# A nanobody against the helical face of a TetR family regulator

A tryptophan is the landmark of this binding site, its broad indole ring set among helices that also display tyrosines, arginines and acidic side chains. The target is a TetR family transcriptional regulator C-terminal domain-containing protein from Actinacidiphila glaucinigra, and the binder is a nanobody of 120 residues. All structures and binding changes here come from computer prediction, with nothing measured at the bench.

Target sequence: MEMVADLVEYNATRPGVVQVFAVLAGDSVTGDHPAREYFRDRYTRVRRWAADSLRAQYGDRLPGGLTPEQAAPLLVAVMDGLQLQWLHDPGAVDMPAVFRHFVTLLDPGRGDGETGGA

Starting nanobody: QVQLQESGGGLVQPGGSLRLSCAASGSISIILDMGWYRQTPGNQRELVATITSKGRAFYADSLKGRFTISRENAENTVYLQMNSLKPEDTAIYYCKYYILEPDNDIEPYWGQGTQVTVSS

Modelled complex:
């Protein structure tokens, strides 16, 4: 998960790139959009990267019996949603900090603030 | 575009040490994380270790304390120091990088593998 949090932190330094992808990711949900297959394949690769990151840090010890493959789409959804809110109002959402707090909820020993990922 | 090349494998006696290295070449953008996997015949590749862009390392539980992963960012290189080697460590070892490409996509790359054999 530190790998994914590091990417979120890097994205906060490049709002133009984030904006282009947020707009195109939304537009490409239509069935005939020329970028539809590109974004489908990109989401597949991002989810796989997120799952590999979860497996490396937590193995089979995610809360609620989640597998890394089940948790990966949740992480990607949080990344996309935070980036969209941050693009609209960067002062209202500290995107990297909020994402790191969310990640601590995935730790097996949650609630002590100093989890196995630290 | 990107090619990974492992080196440092070979034959070693039980209790011995080996250091594997893996270097990336080609048009390399930003390397997010690097890792080592191993595979025995008839089995899936299993994770050995990963290291983040900031140098945080994670290890498979059974290997912690005997193996150390490190990275050299200036040379786009990852290392695996393997100490106290046992016959069950015999496998093909693969490096894997995740790279953030210029089009903001995240691509996995694998090396060709290097054989490690631990036998008396």
């Amino acid at each position: 998960m530190e790998m994914v949090a590091d990417l979120v932190e890097y994205n906060a330094t490049r709002p133009g790139v984030v904006q282009v992808f947020a707009v195109l990711a939304g537009d490409s949900v239509t069935g005939d959009h020329p970028a539809r297959e590109y974004f489908r394949d990109r989401y597949t690769r991002v989810r796989r990267w997120a799952a590999d990151s979860l497996r490396a840090q937590y193995g089979d010890r995610l809360p609620g019996g989640l597998t890394p493959e089940q948790a990966a789409p949740l992480l990607v959804a949080v990344m996309d949603g935070l980036q969209l809110q941050w693009l609209h109002d960067p002062g209202a959402v500290d995107m990297p900090a909020v994402f790191r707090h969310f990640v601590t909820l995935l730790d097996p020993g949650r609630g002590d603030g100093e989890t196995g990922g630290a | 575009q990107v090619q990974l090349q492992e080196s440092g494998g070979g034959l070693v006696q039980p209790g011995g040490s080996l250091r594997l290295s893996c270097a990336a070449s080609g048009s390399i953008s930003i390397i997010l994380d690097m890792g080592w996997y191993r595979q025995t015949p008839g089995n899936q590749r299993e994770l050995v270790a990963t290291i983040t862009s900031k140098g945080r390392a994670f290890y498979a539980d059974s290997l912690k304390g005997r193996f150390t992963i490190s990275r050299e960012n200036a040379e786009n290189t990852v290392y695996l120091q393997m100490n106290s080697l046992k016959p069950e460590d015999t496998a093909i070892y693969y490096c894997k990088y995740y790279i953030l490409e210029p089009d903001n996509d995240i691509e996995p790359y694998w090396g060709q593998g290097t054989q490690v054999t631990v036998s008396s």

Numbering runs sequentially along each chain and follows no antibody scheme. Every edit is in the nanobody, and each mutant is built on and compared with the best design so far, called the template.

## CDR3 and its partners around target Trp49

Scoring p.Ile106Gln suggests much poorer binding to the target. In CDR3, Ile106 rests against target Trp49, the landmark tryptophan. Glutamine keeps that contact and also reaches target Leu7, as does binder Leu100, while binder Asp103 gains a backbone hydrogen bond to target Arg42. The likely cost is a polar amide placed between nonpolar side chains, which the added contacts do not repay. The starting design remains the template.

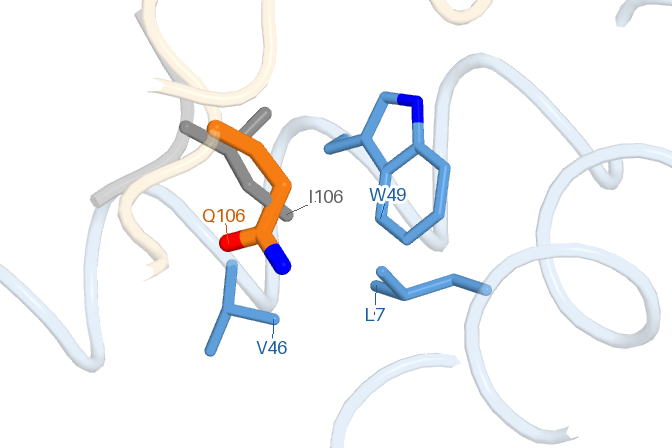
The p.Ile106Gln edit beside target Leu7, Val46 and Trp49, with the old side chain in gray, the new one in orange and target residues in blue. Throughout, dashed lines are the polar contacts of just the one model drawn; the text counts only contacts that most of the models share.

The predicted effect of p.Ser53Asn/p.Tyr98Glu/p.Asn104Glu on binding is strongly detrimental. In the template, CDR2 Ser53 only grazes target Asp6, but CDR3 Tyr98 lies against target Trp49 and hydrogen-bonds to target Asp52. Binder Asn104 touches target Val17 and Phe21, hydrogen-bonds to target Arg14 and makes a backbone hydrogen bond with target Arg42.

The mutant docks differently: Glu98 meets target Arg14 and Val17, Glu104 just brushes target Tyr38, and Asn53 has no lasting partner. Repulsion between Glu98 and target Asp52 could disfavor the old pose, although the three edits cannot be separated.

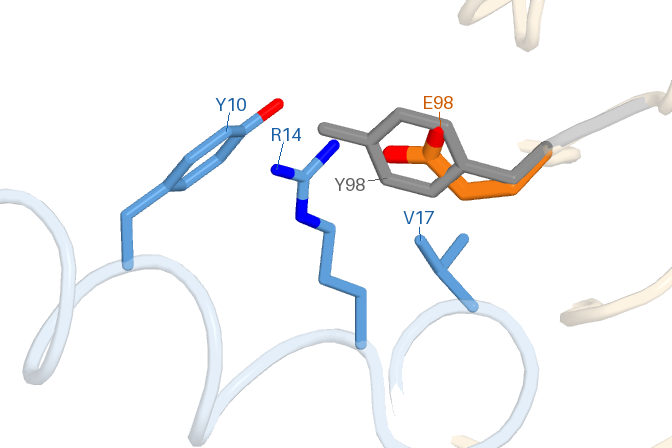
The p.Tyr98Glu edit near target Tyr10, Arg14 and Val17, with the old binder superposed on the new pose.

Per the model, binding after p.Arg56Phe/p.Phe58Leu/p.Ile106Tyr moves sharply downward from the template. The edits remove the CDR2 salt bridge from Arg56 to target Glu2, replace the Phe58 ring that covers target Glu2, Met3, Ala56 and Gln57, and add bulk beside target Trp49. No reliable docking emerges, so the new contacts are unknown.

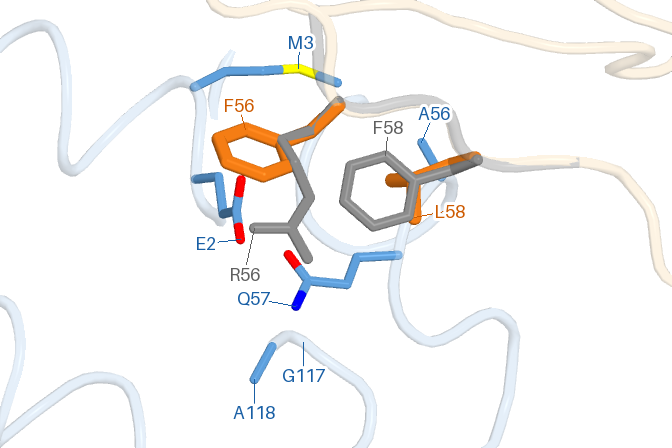
The p.Arg56Phe and p.Phe58Leu edits, overlaid on the template's pose near target Glu2, Met3, Ala56 and Gln57.

The p.Asp33Ala/p.Thr52Ser/p.Asn104Gly mutant is expected to associate far less readily than the template. CDR1 Asp33 and CDR2 Thr52 both touch target Met3 in the template, and Asp33 also hydrogen-bonds to target Trp49. Alanine's side chain cannot accept that bond, serine lacks threonine's methyl group, and glycine removes the amide near target Arg14. The combined trimming may be why the model cannot place this mutant with confidence.

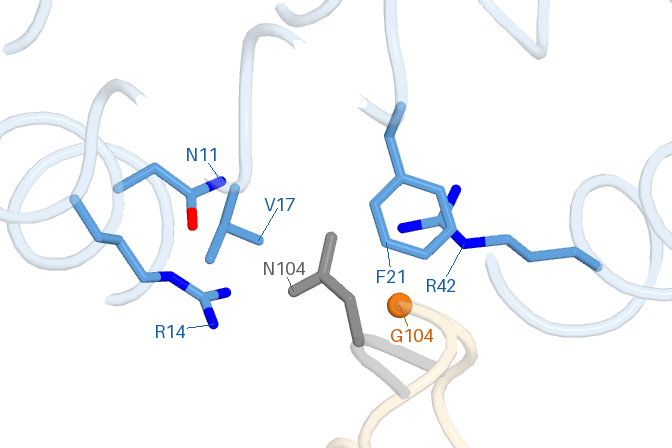
The p.Asn104Gly edit, overlaid on the template's pose among target Asn11, Arg14, Val17, Phe21 and Arg42.

In our computational screen, p.Ile106Phe is predicted to weaken binding. Where isoleucine meets only target Trp49, phenylalanine also reaches target Arg42, Arg45 and Val46, with a backbone hydrogen bond to Arg45. Binder Asp105 gains a hydrogen bond to target Tyr38, but binder Tyr98 loses its packing against target Asp52. The ring may be shifting CDR3 out of its best fit. The penalty is smaller than for glutamine, consistent with a site that prefers a nonpolar side chain of modest size.

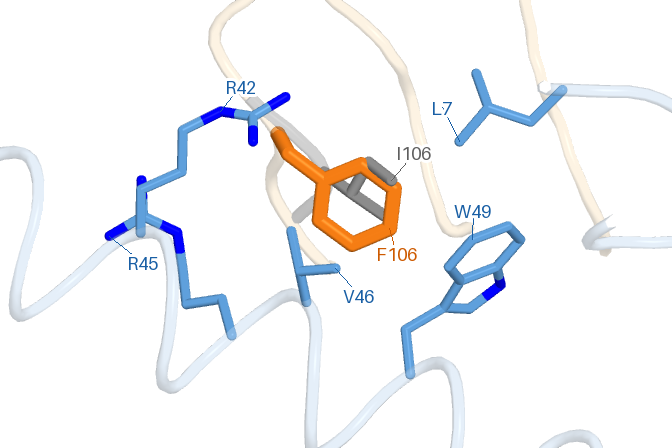
The p.Ile106Phe edit with target Leu7, Arg42, Arg45, Val46 and Trp49.

## CDR1 and CDR2 at the target's first helix

Scoring p.Asp33Ala/p.Thr52Ser/p.Ala57Thr suggests a large drop in predicted binding. CDR2 Ala57 has no persistent target contact in the template, and the mutant has no dependable pose. Both mutants carrying Ala33 and Ser52 fare badly, this one with Asn104 intact. That casts suspicion on trimming the side chains around target Met3 and Trp49, without singling out either edit or clearing Thr57.

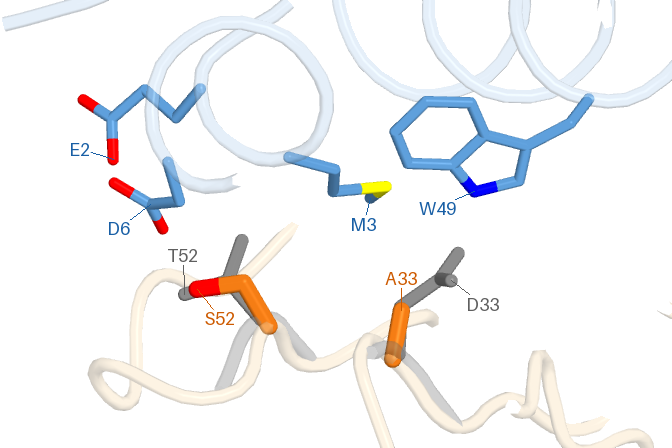
The p.Asp33Ala and p.Thr52Ser edits, overlaid on the template's pose beside target Glu2, Met3, Asp6 and Trp49.

The computed effect of p.Arg56Lys on binding is about neutral. Lysine still lies against target Glu2, though without the salt bridge that arginine makes. That particular bridge therefore seems dispensable when a long, positive side chain remains nearby. The template keeps Arg56.

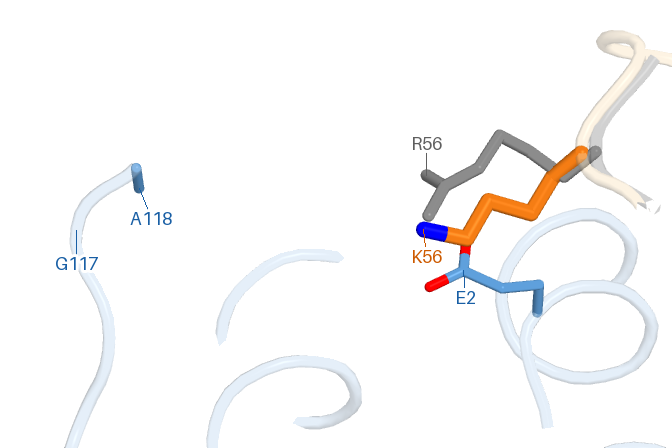
The p.Arg56Lys edit with target Glu2, Gly117 and Ala118.

## The CDR3 tip and the polar contacts

Per the model, binding after p.Asn104Arg moves downward relative to the template. Arginine keeps the contacts with target Val17 and Phe21 and the backbone bond with target Arg42, but trades the hydrogen bond to target Arg14 for one to target Gln83. It also brings positive charge close to target Arg42. Repulsion and the lost bond plausibly outweigh the gains, which include binder Leu100 reaching target Leu7.

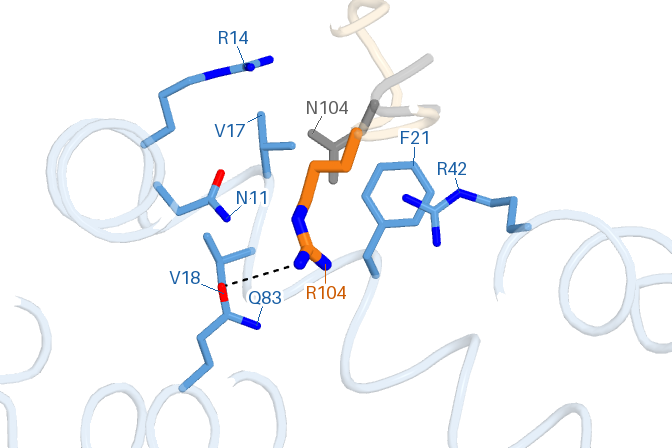
The p.Asn104Arg edit among target Arg14, Val17, Phe21, Arg42 and Gln83.

The p.Arg56Lys/p.Asp103Asn/p.Asn104Phe mutant is predicted to associate much less readily than the template. Here Lys56 does form the salt bridge to target Glu2, and binder residue 103 only skims the target before and after. Phe104 fits against target Asn11, Val17, Phe21 and Arg42 and keeps the backbone bond, but has no hydrogen bond to target Arg14. Elsewhere, binder Ser53 bonds to target Asp6 and binder Leu100 meets target Leu7. Since the Arg104 mutant also loses the bond to target Arg14, position 104 is a reasonable suspect, though not an isolated one.

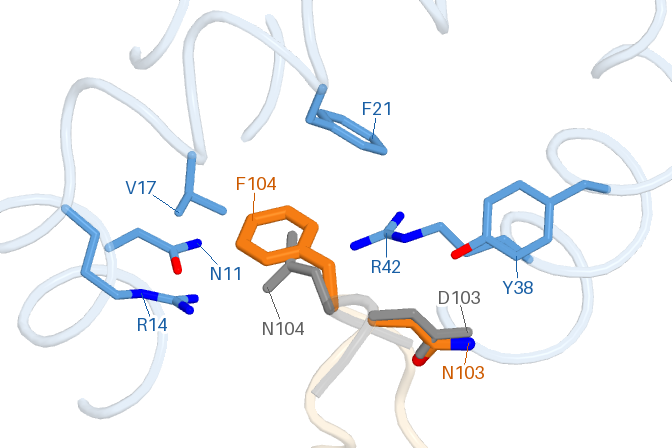
The p.Asp103Asn and p.Asn104Phe edits with target Asn11, Arg14, Val17, Phe21, Tyr38 and Arg42.

In our screen, p.Lys54Leu/p.Lys96Ser/p.Tyr98Phe is predicted to weaken binding severely. In the template, CDR2 Lys54 forms salt bridges with target Asp6 and Glu9, while CDR3 holds target Asp52 through a salt bridge from Lys96 and a hydrogen bond from Tyr98. The edits remove both charges and the tyrosine hydroxyl, and no trustworthy pose remains. Leaving these acidic patches without partners is a likely cause.

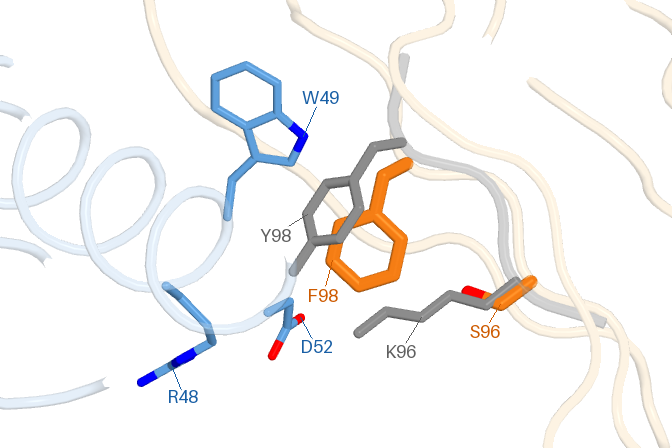
The p.Lys96Ser and p.Tyr98Phe edits, overlaid on the template's pose near target Arg48, Trp49 and Asp52.

Scoring p.Asp33Ser/p.Tyr98Phe/p.Asn104Gly points to far poorer predicted binding. The original residues hydrogen-bond to target Trp49, Asp52 and Arg14, respectively, and each replacement shortens or removes a polar group. Such directional bonds may help hold the loops in register, but the mutant's placement is too uncertain to show which loss matters.

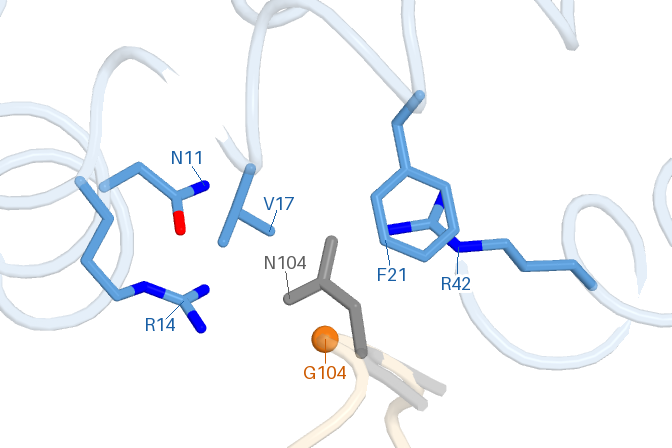
The p.Asn104Gly edit with target Asn11, Arg14, Val17, Phe21 and Arg42.

The modelled effect of p.Lys54Ile/p.Asn104Arg/p.Ile106Phe on binding is heavily detrimental. Two CDR3 edits that are each unfavorable alone now accompany loss of the charge facing target Asp6 and Glu9. The penalties may accumulate, though there is no convincing docked structure in which to check. The template is still the starting design.

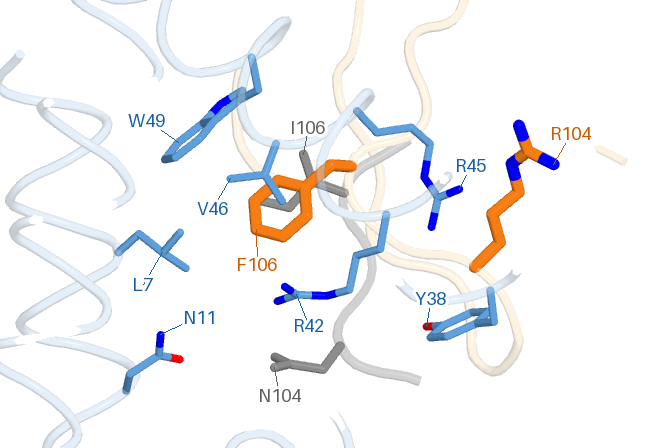
The p.Asn104Arg and p.Ile106Phe edits near target Leu7, Tyr38, Arg42, Arg45 and Trp49.

## The loops facing target Tyr10, Tyr38 and Trp49

Per the model, binding after p.Ile30Tyr/p.Asp33Asn/p.Asp103Asn moves upward, and this mutant becomes the template. CDR1 Tyr30 rests on target Tyr10 as isoleucine does, Asn33 preserves the contact with target Met3 and the hydrogen bond to target Trp49, and Asn103 only brushes target Tyr38.

The new contacts appear elsewhere: binder Leu32 reaches target Leu7, binder Ser53 hydrogen-bonds to target Asp6, and binder Asp105 hydrogen-bonds to target Tyr38. Pairing two aromatic rings could help, as could shedding negative charge near a partly acidic surface, but the gain belongs to the three edits together.

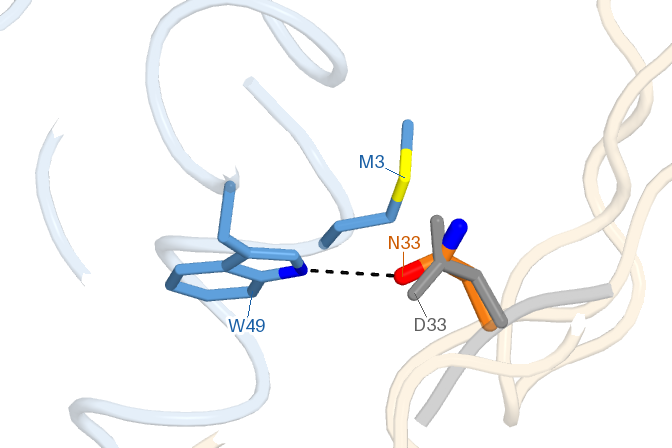
The p.Asp33Asn edit beside target Met3 and Trp49.

The p.Asp105Phe mutant is predicted to associate more readily than the new template, and the edit is carried forward. In CDR3, Asp105 bonds to target Tyr38 and forms salt bridges with target Arg42 and Arg45. Phenylalanine gives up those bonds and lies across target Tyr38, Asp41, Arg42 and Arg45. Exposed salt bridges often contribute little because water competes for them, so a ring covering these side chains may be worth more.

Nearby, binder Asn103 gains a backbone hydrogen bond to target Tyr38 and binder Ile106 reaches target Val46. The improvement comes even though binder Lys54 loses its bridge to target Asp6, and binder Thr50 and Phe58 lose contact with target Ala56.

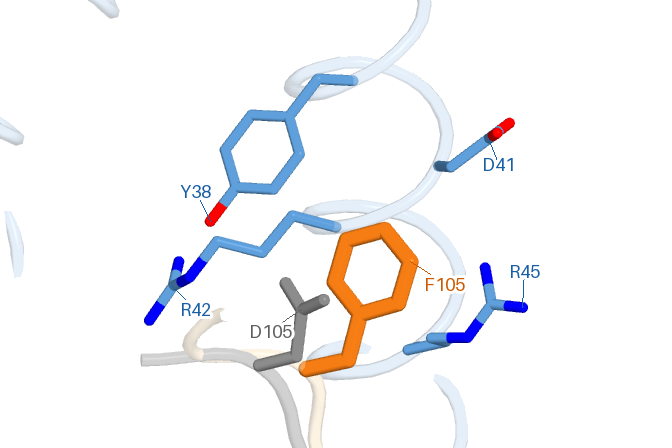
The p.Asp105Phe edit with target Tyr38, Asp41, Arg42 and Arg45.

In our computational screen, p.Tyr30Phe is predicted to leave binding about unchanged. Either ring sits against target Tyr10, so the binder's hydroxyl appears unnecessary. Added contacts from binder Thr50 to target Ala56 and from binder Asn104 to target Phe21 bring no clear benefit, and the template keeps Tyr30.

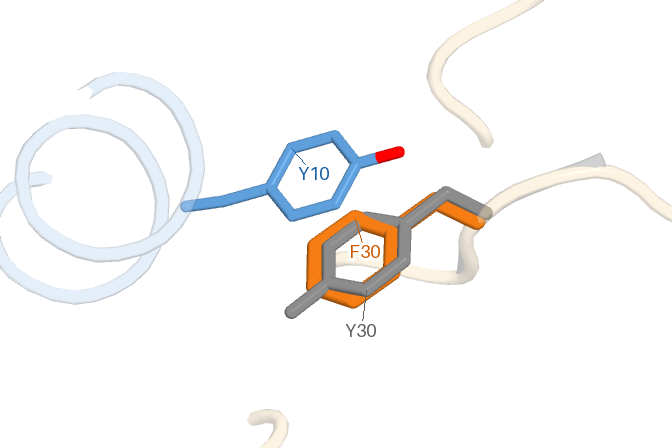
The p.Tyr30Phe edit beside target Tyr10.

The predicted effect of p.Asn33Asp on binding is essentially neutral. The restored aspartate touches target Met3 and hydrogen-bonds to target Trp49 just as asparagine does, and binder Thr50 again meets target Ala56. Both side chains offer an oxygen to the indole NH at a similar reach. This suggests that the earlier triple mutant owes its gain more to position 30, position 103 or both. Asn33 stays.

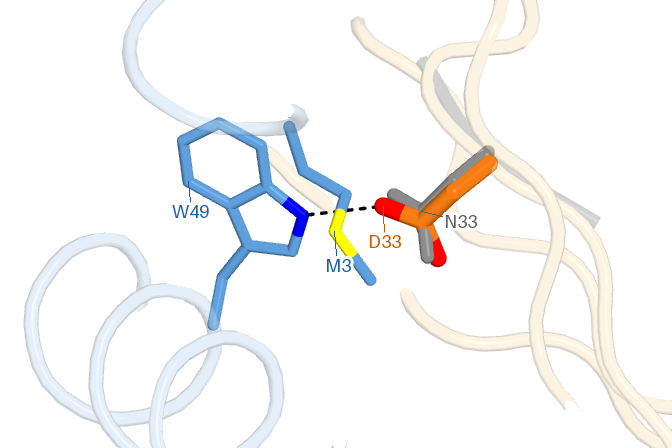
The p.Asn33Asp edit beside target Met3 and Trp49.

## The interface as a whole

The best design overall carries p.Ile30Tyr/p.Asp33Asn/p.Asp103Asn/p.Asp105Phe. It is predicted to bind better than the starting nanobody, and its interface is modelled with confidence.

Final nanobody: QVQLQESGGGLVQPGGSLRLSCAASGSISYILNMGWYRQTPGNQRELVATITSKGRAFYADSLKGRFTISRENAENTVYLQMNSLKPEDTAIYYCKYYILEPNNFIEPYWGQGTQVTVSS

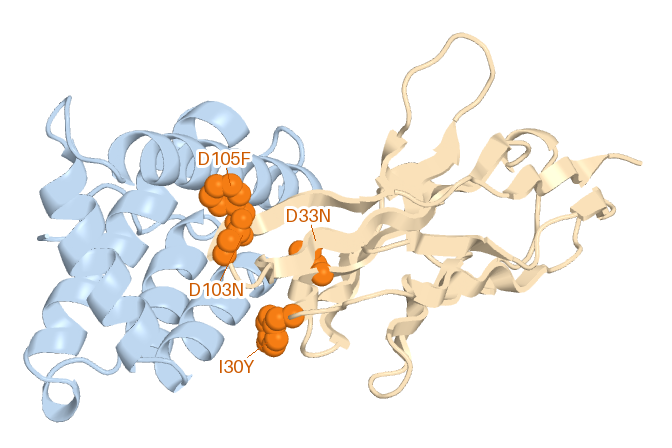
The whole final complex, with the target in pale blue, the binder in pale orange and the side chains that differ from the start as orange spheres.

The predictions favor a binder that surrounds target Trp49 with Leu32, Tyr98, a compact nonpolar residue such as isoleucine at 106, and a hydrogen-bond acceptor, Asn or Asp, at 33. They prefer phenylalanine to aspartate at binder position 105, over target Tyr38 and the neighboring arginines, and accept either Tyr or Phe at 30 against target Tyr10. At binder position 104, asparagine with its bond to target Arg14 fares better than every mutant that replaces it, although only arginine is tried alone.

The favored designs also keep positive side chains at binder positions 54, 56 and 96, facing target Glu9, Glu2 and Asp52, and the Phe58 ring over target Met3. Lysine serves as well as arginine at 56, while support for the rest comes only from combined edits. The predictions argue against glutamine or a bulky ring at 106, large or charged residues at 104, and removing several hydrogen bonds or salt bridges at once. Extra contacts alone do not improve predicted binding here, so each side chain should match its patch of the target in size and polarity.